# Pairing a minibinder with a strand of an archaeal DUF35 protein

An exposed β-strand poses a double chemical problem. Its backbone amides are content with water, so a binder must replace every hydrogen bond it displaces, while also fitting the greasy and charged side chains nearby. Here that strand belongs to an archaeal DUF35 domain-containing protein, and its partner is a 78-residue minibinder.

Target sequence: MGEVSRFWRESVHRYRLMGNQCGNCKRIFFPPRDVCPICHRESIGKMKEFTLSGNGTIESFSVVHDVPPAFTRQRPYIIAIIRLDDGPSVTGQIVDSDPGEVEMGKRVTSVFRRVAQEGESGIIEYGYKFVLA

Starting binder: GKFYFSIKEIIEFLEFTIRLKKKYPGVKFYVRFDEGKNELSIKFKDGKIKRKKADNMTLKELKREAERIVKKYDKENQ

The predicted pose of the binder on its target:
Amino acid sequence: MGEVSRFWRESVHRYRLMGNQCGNCKRIFFPPRDVCPICHRESIGKMKEFTLSGNGTIESFSVVHDVPPAFTRQRPYIIAIIRLDDGPSVTGQIVDSDPGEVEMGKRVTSVFRRVAQEGESGIIEYGYKFVLA
Amino acid sequence: GKFYFSIKEIIEFLEFTIRLKKKYPGVKFYVRFDEGKNELSIKFKDGKIKRKKADNMTLKELKREAERIVKKYDKENQ
């Protein structure tokens, strides 16, 4: 795998909910880990790719009203810590909802959003955001 | 006057709540911070909600207050 392939792999992890699972203890991690922080040496060579479902529960969130002018037509910015059903917690934006609809303990699911494009023929990068389920 | 936290400060506070949950693993709780109202809310599994206005609080003070609320609940419900 060349430098381009490594960059693609790292970008995919950042914009996809692709973690990994320790083959020894079965614990799931996001972002993916080279070595299981629980099993250490016993996990060497046993970390397998795992695509997280993207379904989870709102553990903590904030409604932020101080947004850049380019986003004034969007609903207030809602940033959350989401406990994914697969185990890991992630930080993500909740979109497509009024702040009054967002509540502690509610269910969410991930959605893909276009993030950036390098030139006209460049790579299109996607990122996860979350919507109420 | 009213003090607004930056989005960077809000993210730091939310990440602190992960550490708080690990520090008090026997306490199931959820956290809300409404920047527009400058209000912290913590909801416990039994449905009890504790609210605190964060007017004139620094980020450090907000973290301390969140921990105080959780710690007090933990003591009362052990």

The binder's first strand pairs with target E59 through V63, and its first helix lies across target V64, I79 and I81. All structures and outcomes here come from computational prediction, not from measurement. Each round alters the template, meaning the best design so far. Binder residues discussed are numbered below 50, and target residues above 50.

## Round 1: I18D and E35Q

Here I18D and E35Q are examined, and predicted binding is enhanced. In the helix, I18 only rests against target I81. D18 keeps that contact and adds a salt bridge to target R83 and a hydrogen bond to S89, suggesting that this spot suits a carboxylate. In the loop after the strand, Q35 retains the glutamate's contacts and adds a hydrogen bond to the backbone of target D66, an acidic neighbour that may prefer a neutral amide. The credit cannot be divided, and both changes enter the template.

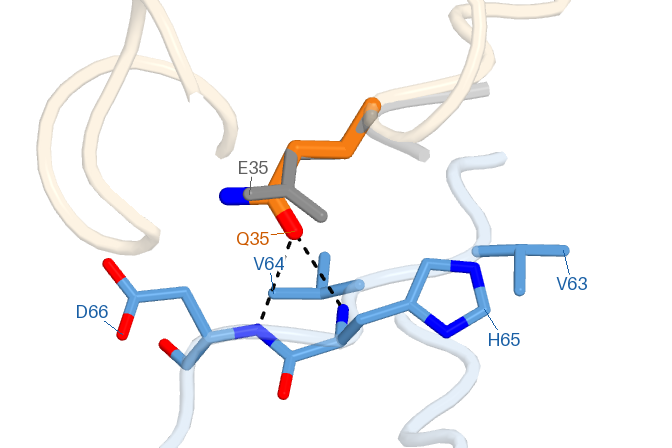
E35Q beside target V63, V64, H65 and D66, with the old side chain gray, the new one orange and target residues blue. Each close-up shows one of several predicted models, with close polar atoms joined by dashes; the discussion ignores those that don't recur across predictions.

## Round 2: Y30E and F33L

Y30E with F33L seems to hurt predicted binding badly, leaving no reliable bound structure. Both lie in the pairing strand. Y30 covers target E59, M104 and G105, so glutamate would remove a broad ring and bring acid near acid. F33 bonds to target F61 and S62 through its backbone, and its ring may support the binder's own fold. The template stands.

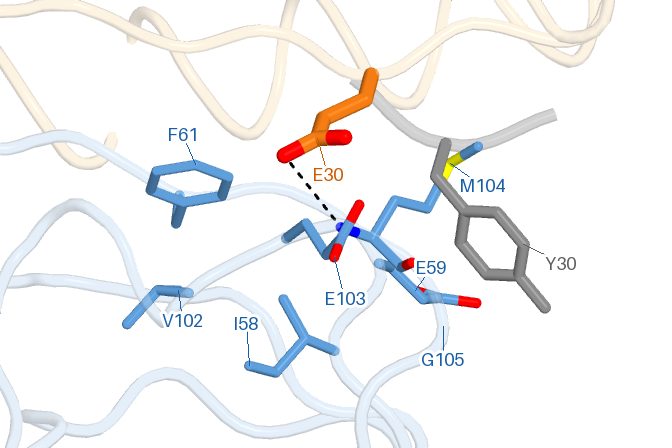
Y30E with target I58, E59, F61 and V102 through G105.

## Round 3: I7L and R32A

For I7L and R32A, the direction of predicted binding is upward. Helix residue I7 touches target V64 and Y77, while L7 also reaches P68, F71 and I79. Leucine branches farther from the backbone and apparently fits this hydrophobic patch better. On the strand, A32 still meets target F61 and M104, so those contacts do not require arginine's length. Both changes are kept.

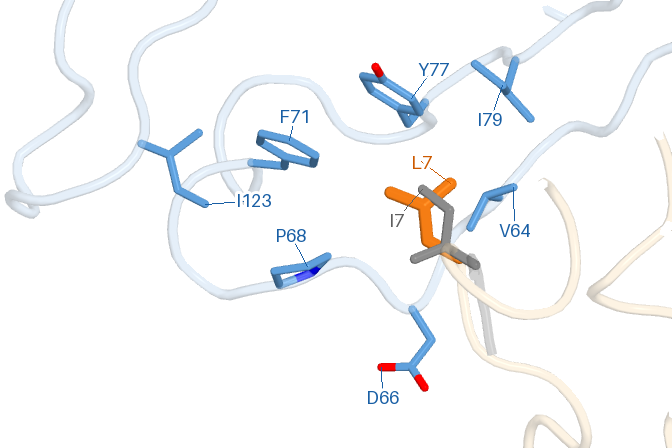
I7L among target V64, D66, P68, F71, Y77, I79 and I123.

## Round 4: F3Y and A32K

Following F3Y and A32K, the binder is predicted to bind about as strongly as before. Near the N-terminus, Y3 lies against target H65 and D66 just as phenylalanine does. K32 touches target F61 and M104 just as alanine does. Neither the hydroxyl nor the amine finds a partner, and neither change is adopted.

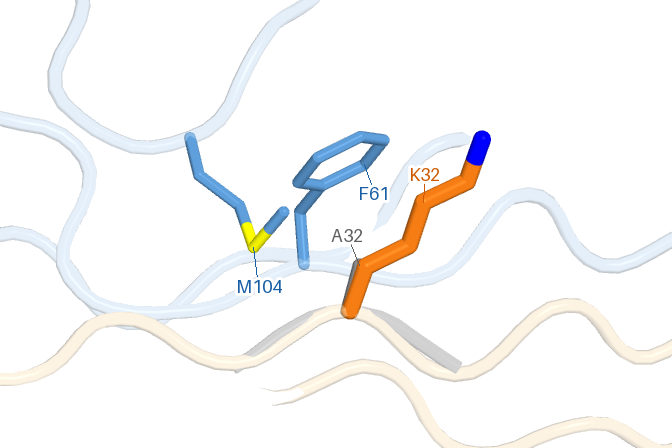
A32K beside target F61 and M104.

## Round 5: F33N and G36A

What F33N and G36A do is sharply reduce predicted binding, and no dependable complex emerges. Asparagine puts a small polar group in the strand that bonds to target F61 and S62, possibly unsettling it. Loop residue G36 only grazes target H65, but glycine may permit a turn that alanine strains. Both are discarded.

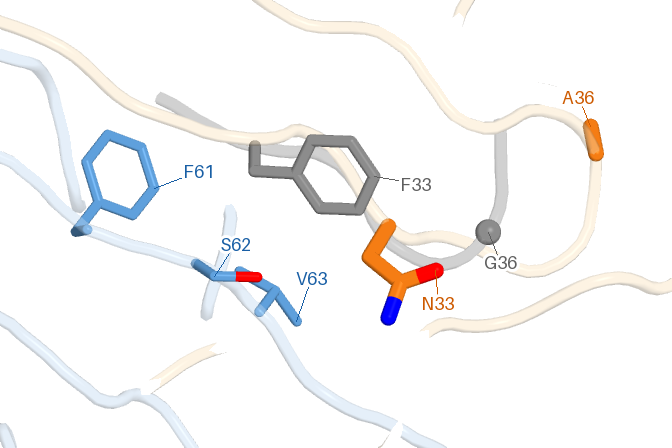
F33N and G36A, laid onto the template's pose, with target F61, S62 and V63.

## Round 6: F29N and F33E

Here F29N and F33E are examined, and predicted binding is greatly diminished. Strand position 29 hardly meets target E59 with either side chain. E33 keeps the backbone bonds and adds hydrogen bonds to target S62 and V63, though binder L7 loses target V64, V31 loses S60 and E15 loses T91. Replacing both rings with polar groups may cost the binder internal packing that new hydrogen bonds cannot repay. The template is unchanged.

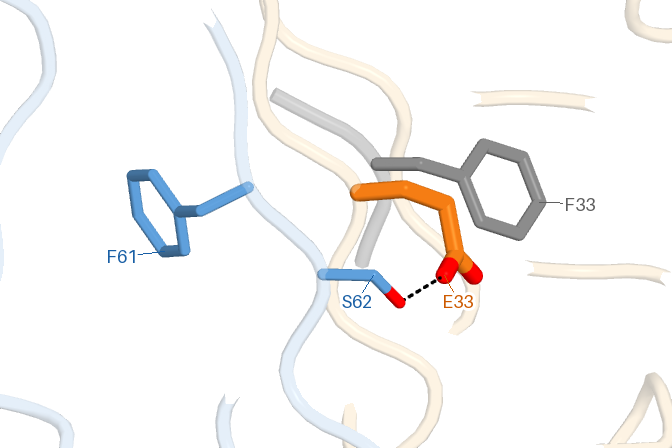
F33E beside target F61 and S62.

## Round 7: L14M and A32L

The pairing of L14M with A32L seems to hurt predicted binding. Helix residue L14 sits on target F61, I79 and I81. M14 additionally reaches S60 and A80, but binder I10 loses target V64. L32 finds only alanine's partners, target F61 and M104. The longer, more flexible methionine may shift the helix, though the changes are not separated. Neither is kept.

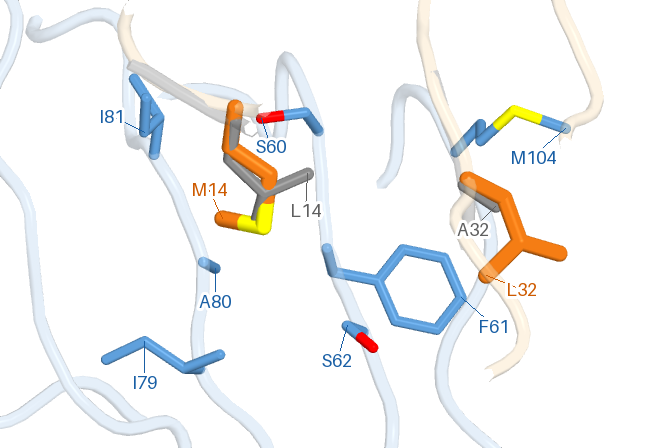
L14M and A32L with target S60, F61, S62, I79, A80, I81 and M104.

## Round 8: E15D and A32G

For E15D and A32G, predicted binding moves steeply downward, with no trustworthy placement of the binder. E15 hydrogen-bonds from the helix to target T91, which the shorter aspartate may not reach. Glycine removes the methyl that meets target F61 and M104, and it generally destabilizes strands. The template stays.

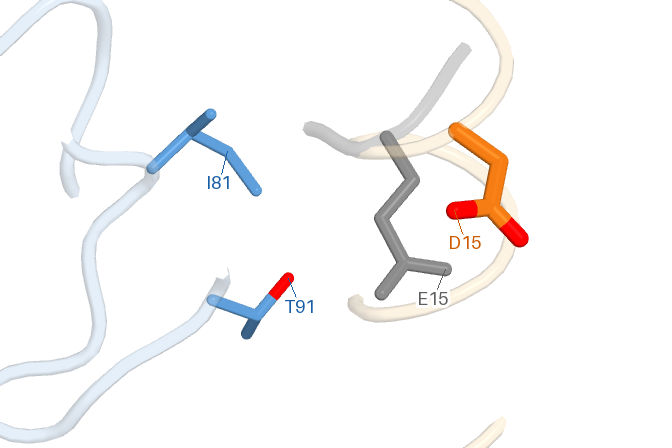
E15D, laid onto the template's pose, with target I81 and T91.

## Round 9: L7Y and V31K

Following L7Y and V31K, the binder is expected to bind far more weakly, and its position becomes uncertain. Tyrosine may be too bulky for leucine's place among target V64, P68, F71, Y77 and I79. V31 pairs with the backbone of target E59 and F61 and rests on S60, so lysine would introduce charge into a probably buried site. Both are dropped.

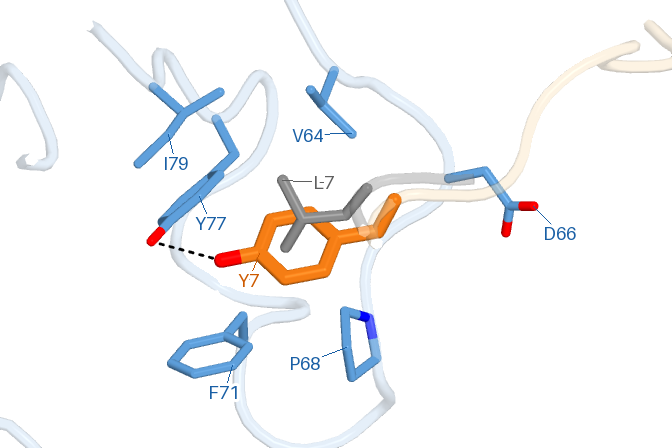
L7Y among target V64, D66, P68, F71, Y77 and I79.

## Round 10: T17V and G36L

What T17V and G36L do is cut predicted binding heavily. Helix position 17 only brushes target S60 before and after. L36 now packs against target H65, and binder Y4 and L14 gain contacts, while V31 loses target S60. These contacts do not explain the drop. Loop strain from losing glycine would fit both this round and round 5. Neither change is retained.

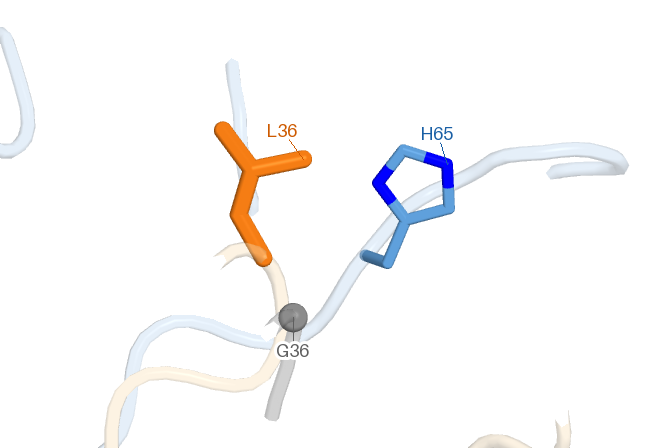
G36L beside target H65.

## Round 11: L7F and Q35M

Here L7F and Q35M are examined, and predicted binding is diminished. F7 keeps target V64, P68 and Y77 but loses F71 and I79, while binder I10, I11 and E15 also lose contacts. The rigid ring may prop the helix away. M35 gains a backbone bond to target V63 but cannot make glutamine's side-chain hydrogen bonds to the backbone of H65 and D66. The template holds.

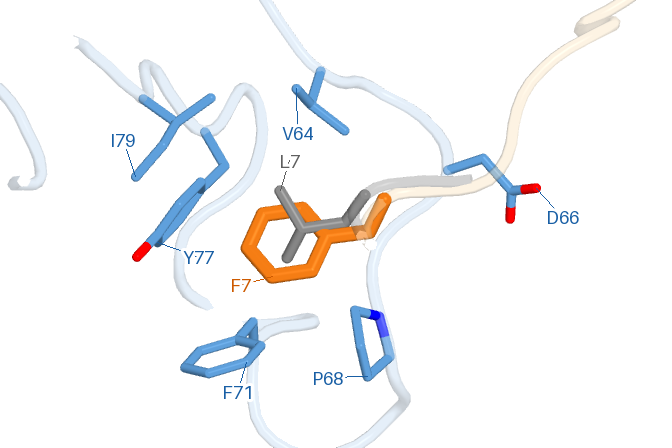
L7F among target V64, D66, P68, F71, Y77 and I79.

## Round 12: F3Y and K21R

F3Y with K21R seems to help predicted binding. Y3 again merely matches phenylalanine against target H65 and D66. In the helix, R21 preserves lysine's packing and salt bridge with target E59, and its guanidinium adds hydrogen bonds to the E59 backbone and to S60. Binder T17 also bonds to S60, although L7 loses target I79 and D18 sits near the like-charged E59. Arginine is the likelier contributor but is not tested alone. Both changes enter the template.

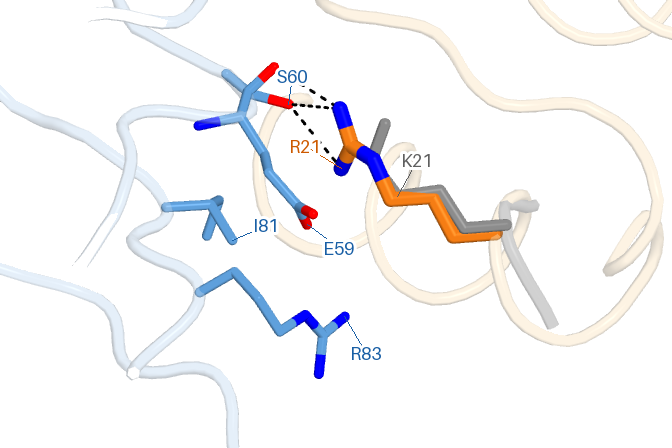
K21R with target E59, S60, I81 and R83.

## Round 13: D18E and F33W

For D18E and F33W, the direction of predicted binding is downward. E18 keeps the bonds to target R83 and S89 and remains near E59, but its packing moves from I81 to S89. W33 preserves the backbone bonds and adds contact with target S62. The contacts change little, so any misfit from these larger side chains is conjecture. Neither is adopted.

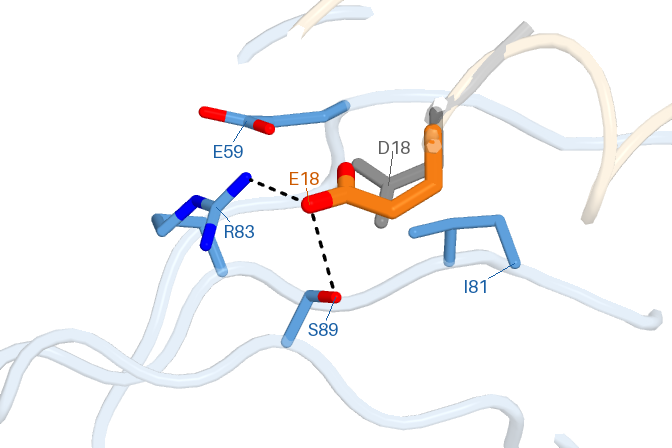
D18E with target E59, I81, R83 and S89.

## Round 14: R21N and Q35R

Following R21N and Q35R, the binder is predicted to bind much more weakly. Short, neutral N21 hydrogen-bonds to target E59 but gives up the salt bridge, the packing and the bond to S60. R35 trades hydrogen bonds to the backbone of target H65 and D66 for a salt bridge with D66, which apparently does not compensate. Binder L7 also loses target P68, and T17 loses S60. Both changes are set aside.

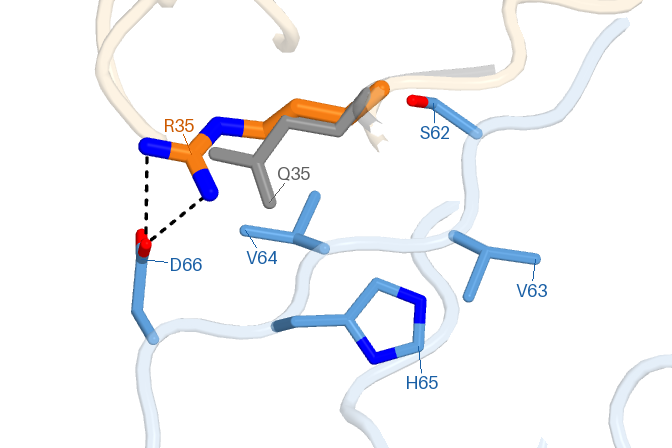
Q35R beside target S62 through D66.

## Round 15: I11F and R21Y

What I11F and R21Y do is reduce predicted binding. In the helix, F11 keeps isoleucine's contact with target I79 and reaches T91, while binder E15 loses its bond to T91 and L7 loses target F71. Y21 reproduces arginine's hydrogen bonds and packing but not its salt bridge to target E59. Crowding or lost charge could each be responsible. The template remains.

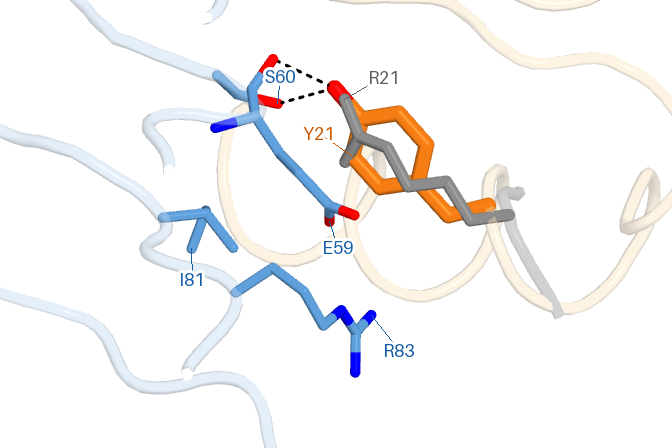
R21Y with target E59, S60, I81 and R83.

## Round 16: L7D and R21N

Here L7D and R21N are examined, and predicted binding is severely diminished. D7 hydrogen-bonds to target Y77 but abandons the packing on V64, P68, F71 and Y77, and a carboxylate is costly to desolvate in such a greasy spot. N21 again offers only hydrogen bonding to target E59. Neither is carried forward.

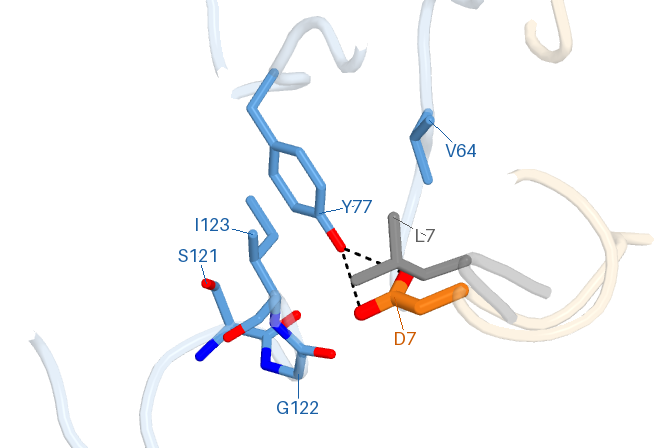
L7D, with the old binder laid onto the new pose, near target V64, Y77, S121, G122 and I123.

## Round 17: I10V and R21H

The combination of I10V and R21H seems to hurt predicted binding. In the helix, the smaller V10 still touches target V64. H21 rests against target E59 without arginine's salt bridge or hydrogen bonds, making this short, mostly neutral side chain the likelier cause. The template is kept.

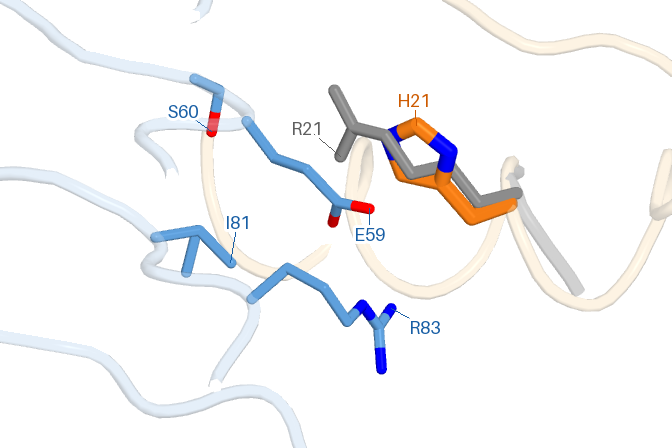
R21H with target E59, S60, I81 and R83.

## Round 18: F29E and Y30R

For F29E and Y30R, predicted binding falls steeply. E29, like phenylalanine, scarcely reaches target E59. R30 keeps tyrosine's contacts with target E59, M104 and G105 without forming a salt bridge. Binder F33 and Q35 gain backbone bonds to target V63, but E15, D18 and R21 lose hydrogen bonds, and R21 nears the like-charged target R83. Removing the strand's rings may shift the helix. Both changes are rejected.

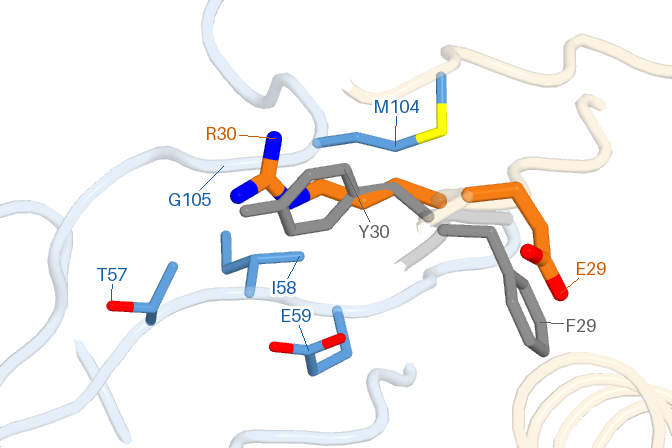
Y30R and F29E with target T57, I58, E59, M104 and G105.

## What this target wants

The best design comes from round 12 and carries F3Y, I7L, I18D, K21R, R32A and E35Q. Its interface is modelled with confidence, and its predicted binding is far better than the starting binder's.

Final binder: GKYYFSLKEIIEFLEFTDRLRKKYPGVKFYVAFDQGKNELSIKFKDGKIKRKKADNMTLKELKREAERIVKKYDKENQ

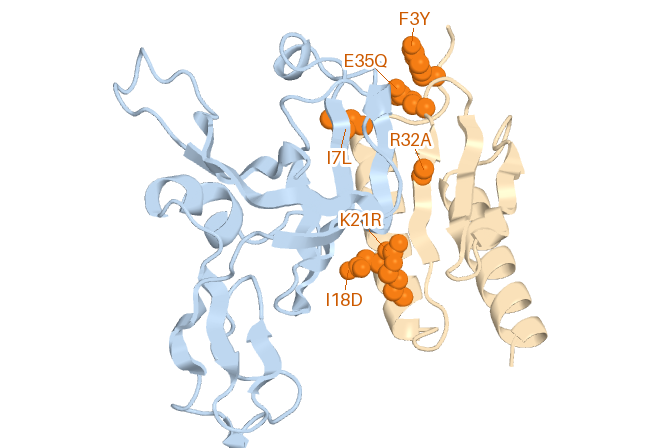
The final complex, with the target pale blue, the binder pale orange and side chains that differ from the start as orange spheres.

Because changes come in pairs, preferences at single positions are inferences. The predictions favor a binder strand that pairs through V31 and F33 with target E59, F61 and S62, with Y30 covering target M104 and G105. Alanine suffices at binder position 32. Along the helix they favor aliphatic side chains: L7 against target V64, P68, F71 and Y77, with I10, I11 and L14 covering V64, I79 and I81.

Around that core, they favor matched polar groups on the binder: D18 for target R83 and S89, R21 for E59 and S60, E15 for T91, and Q35 for the backbone of H65 and D66.

They disfavor designs with rings or an acid at binder position 7, charge at 30 or 31, neutral residues at 21, glycine at 32, or replacements for F29, F33 and G36. Those last residues offer the target little side-chain contact, yet may hold the binder in the shape this site needs.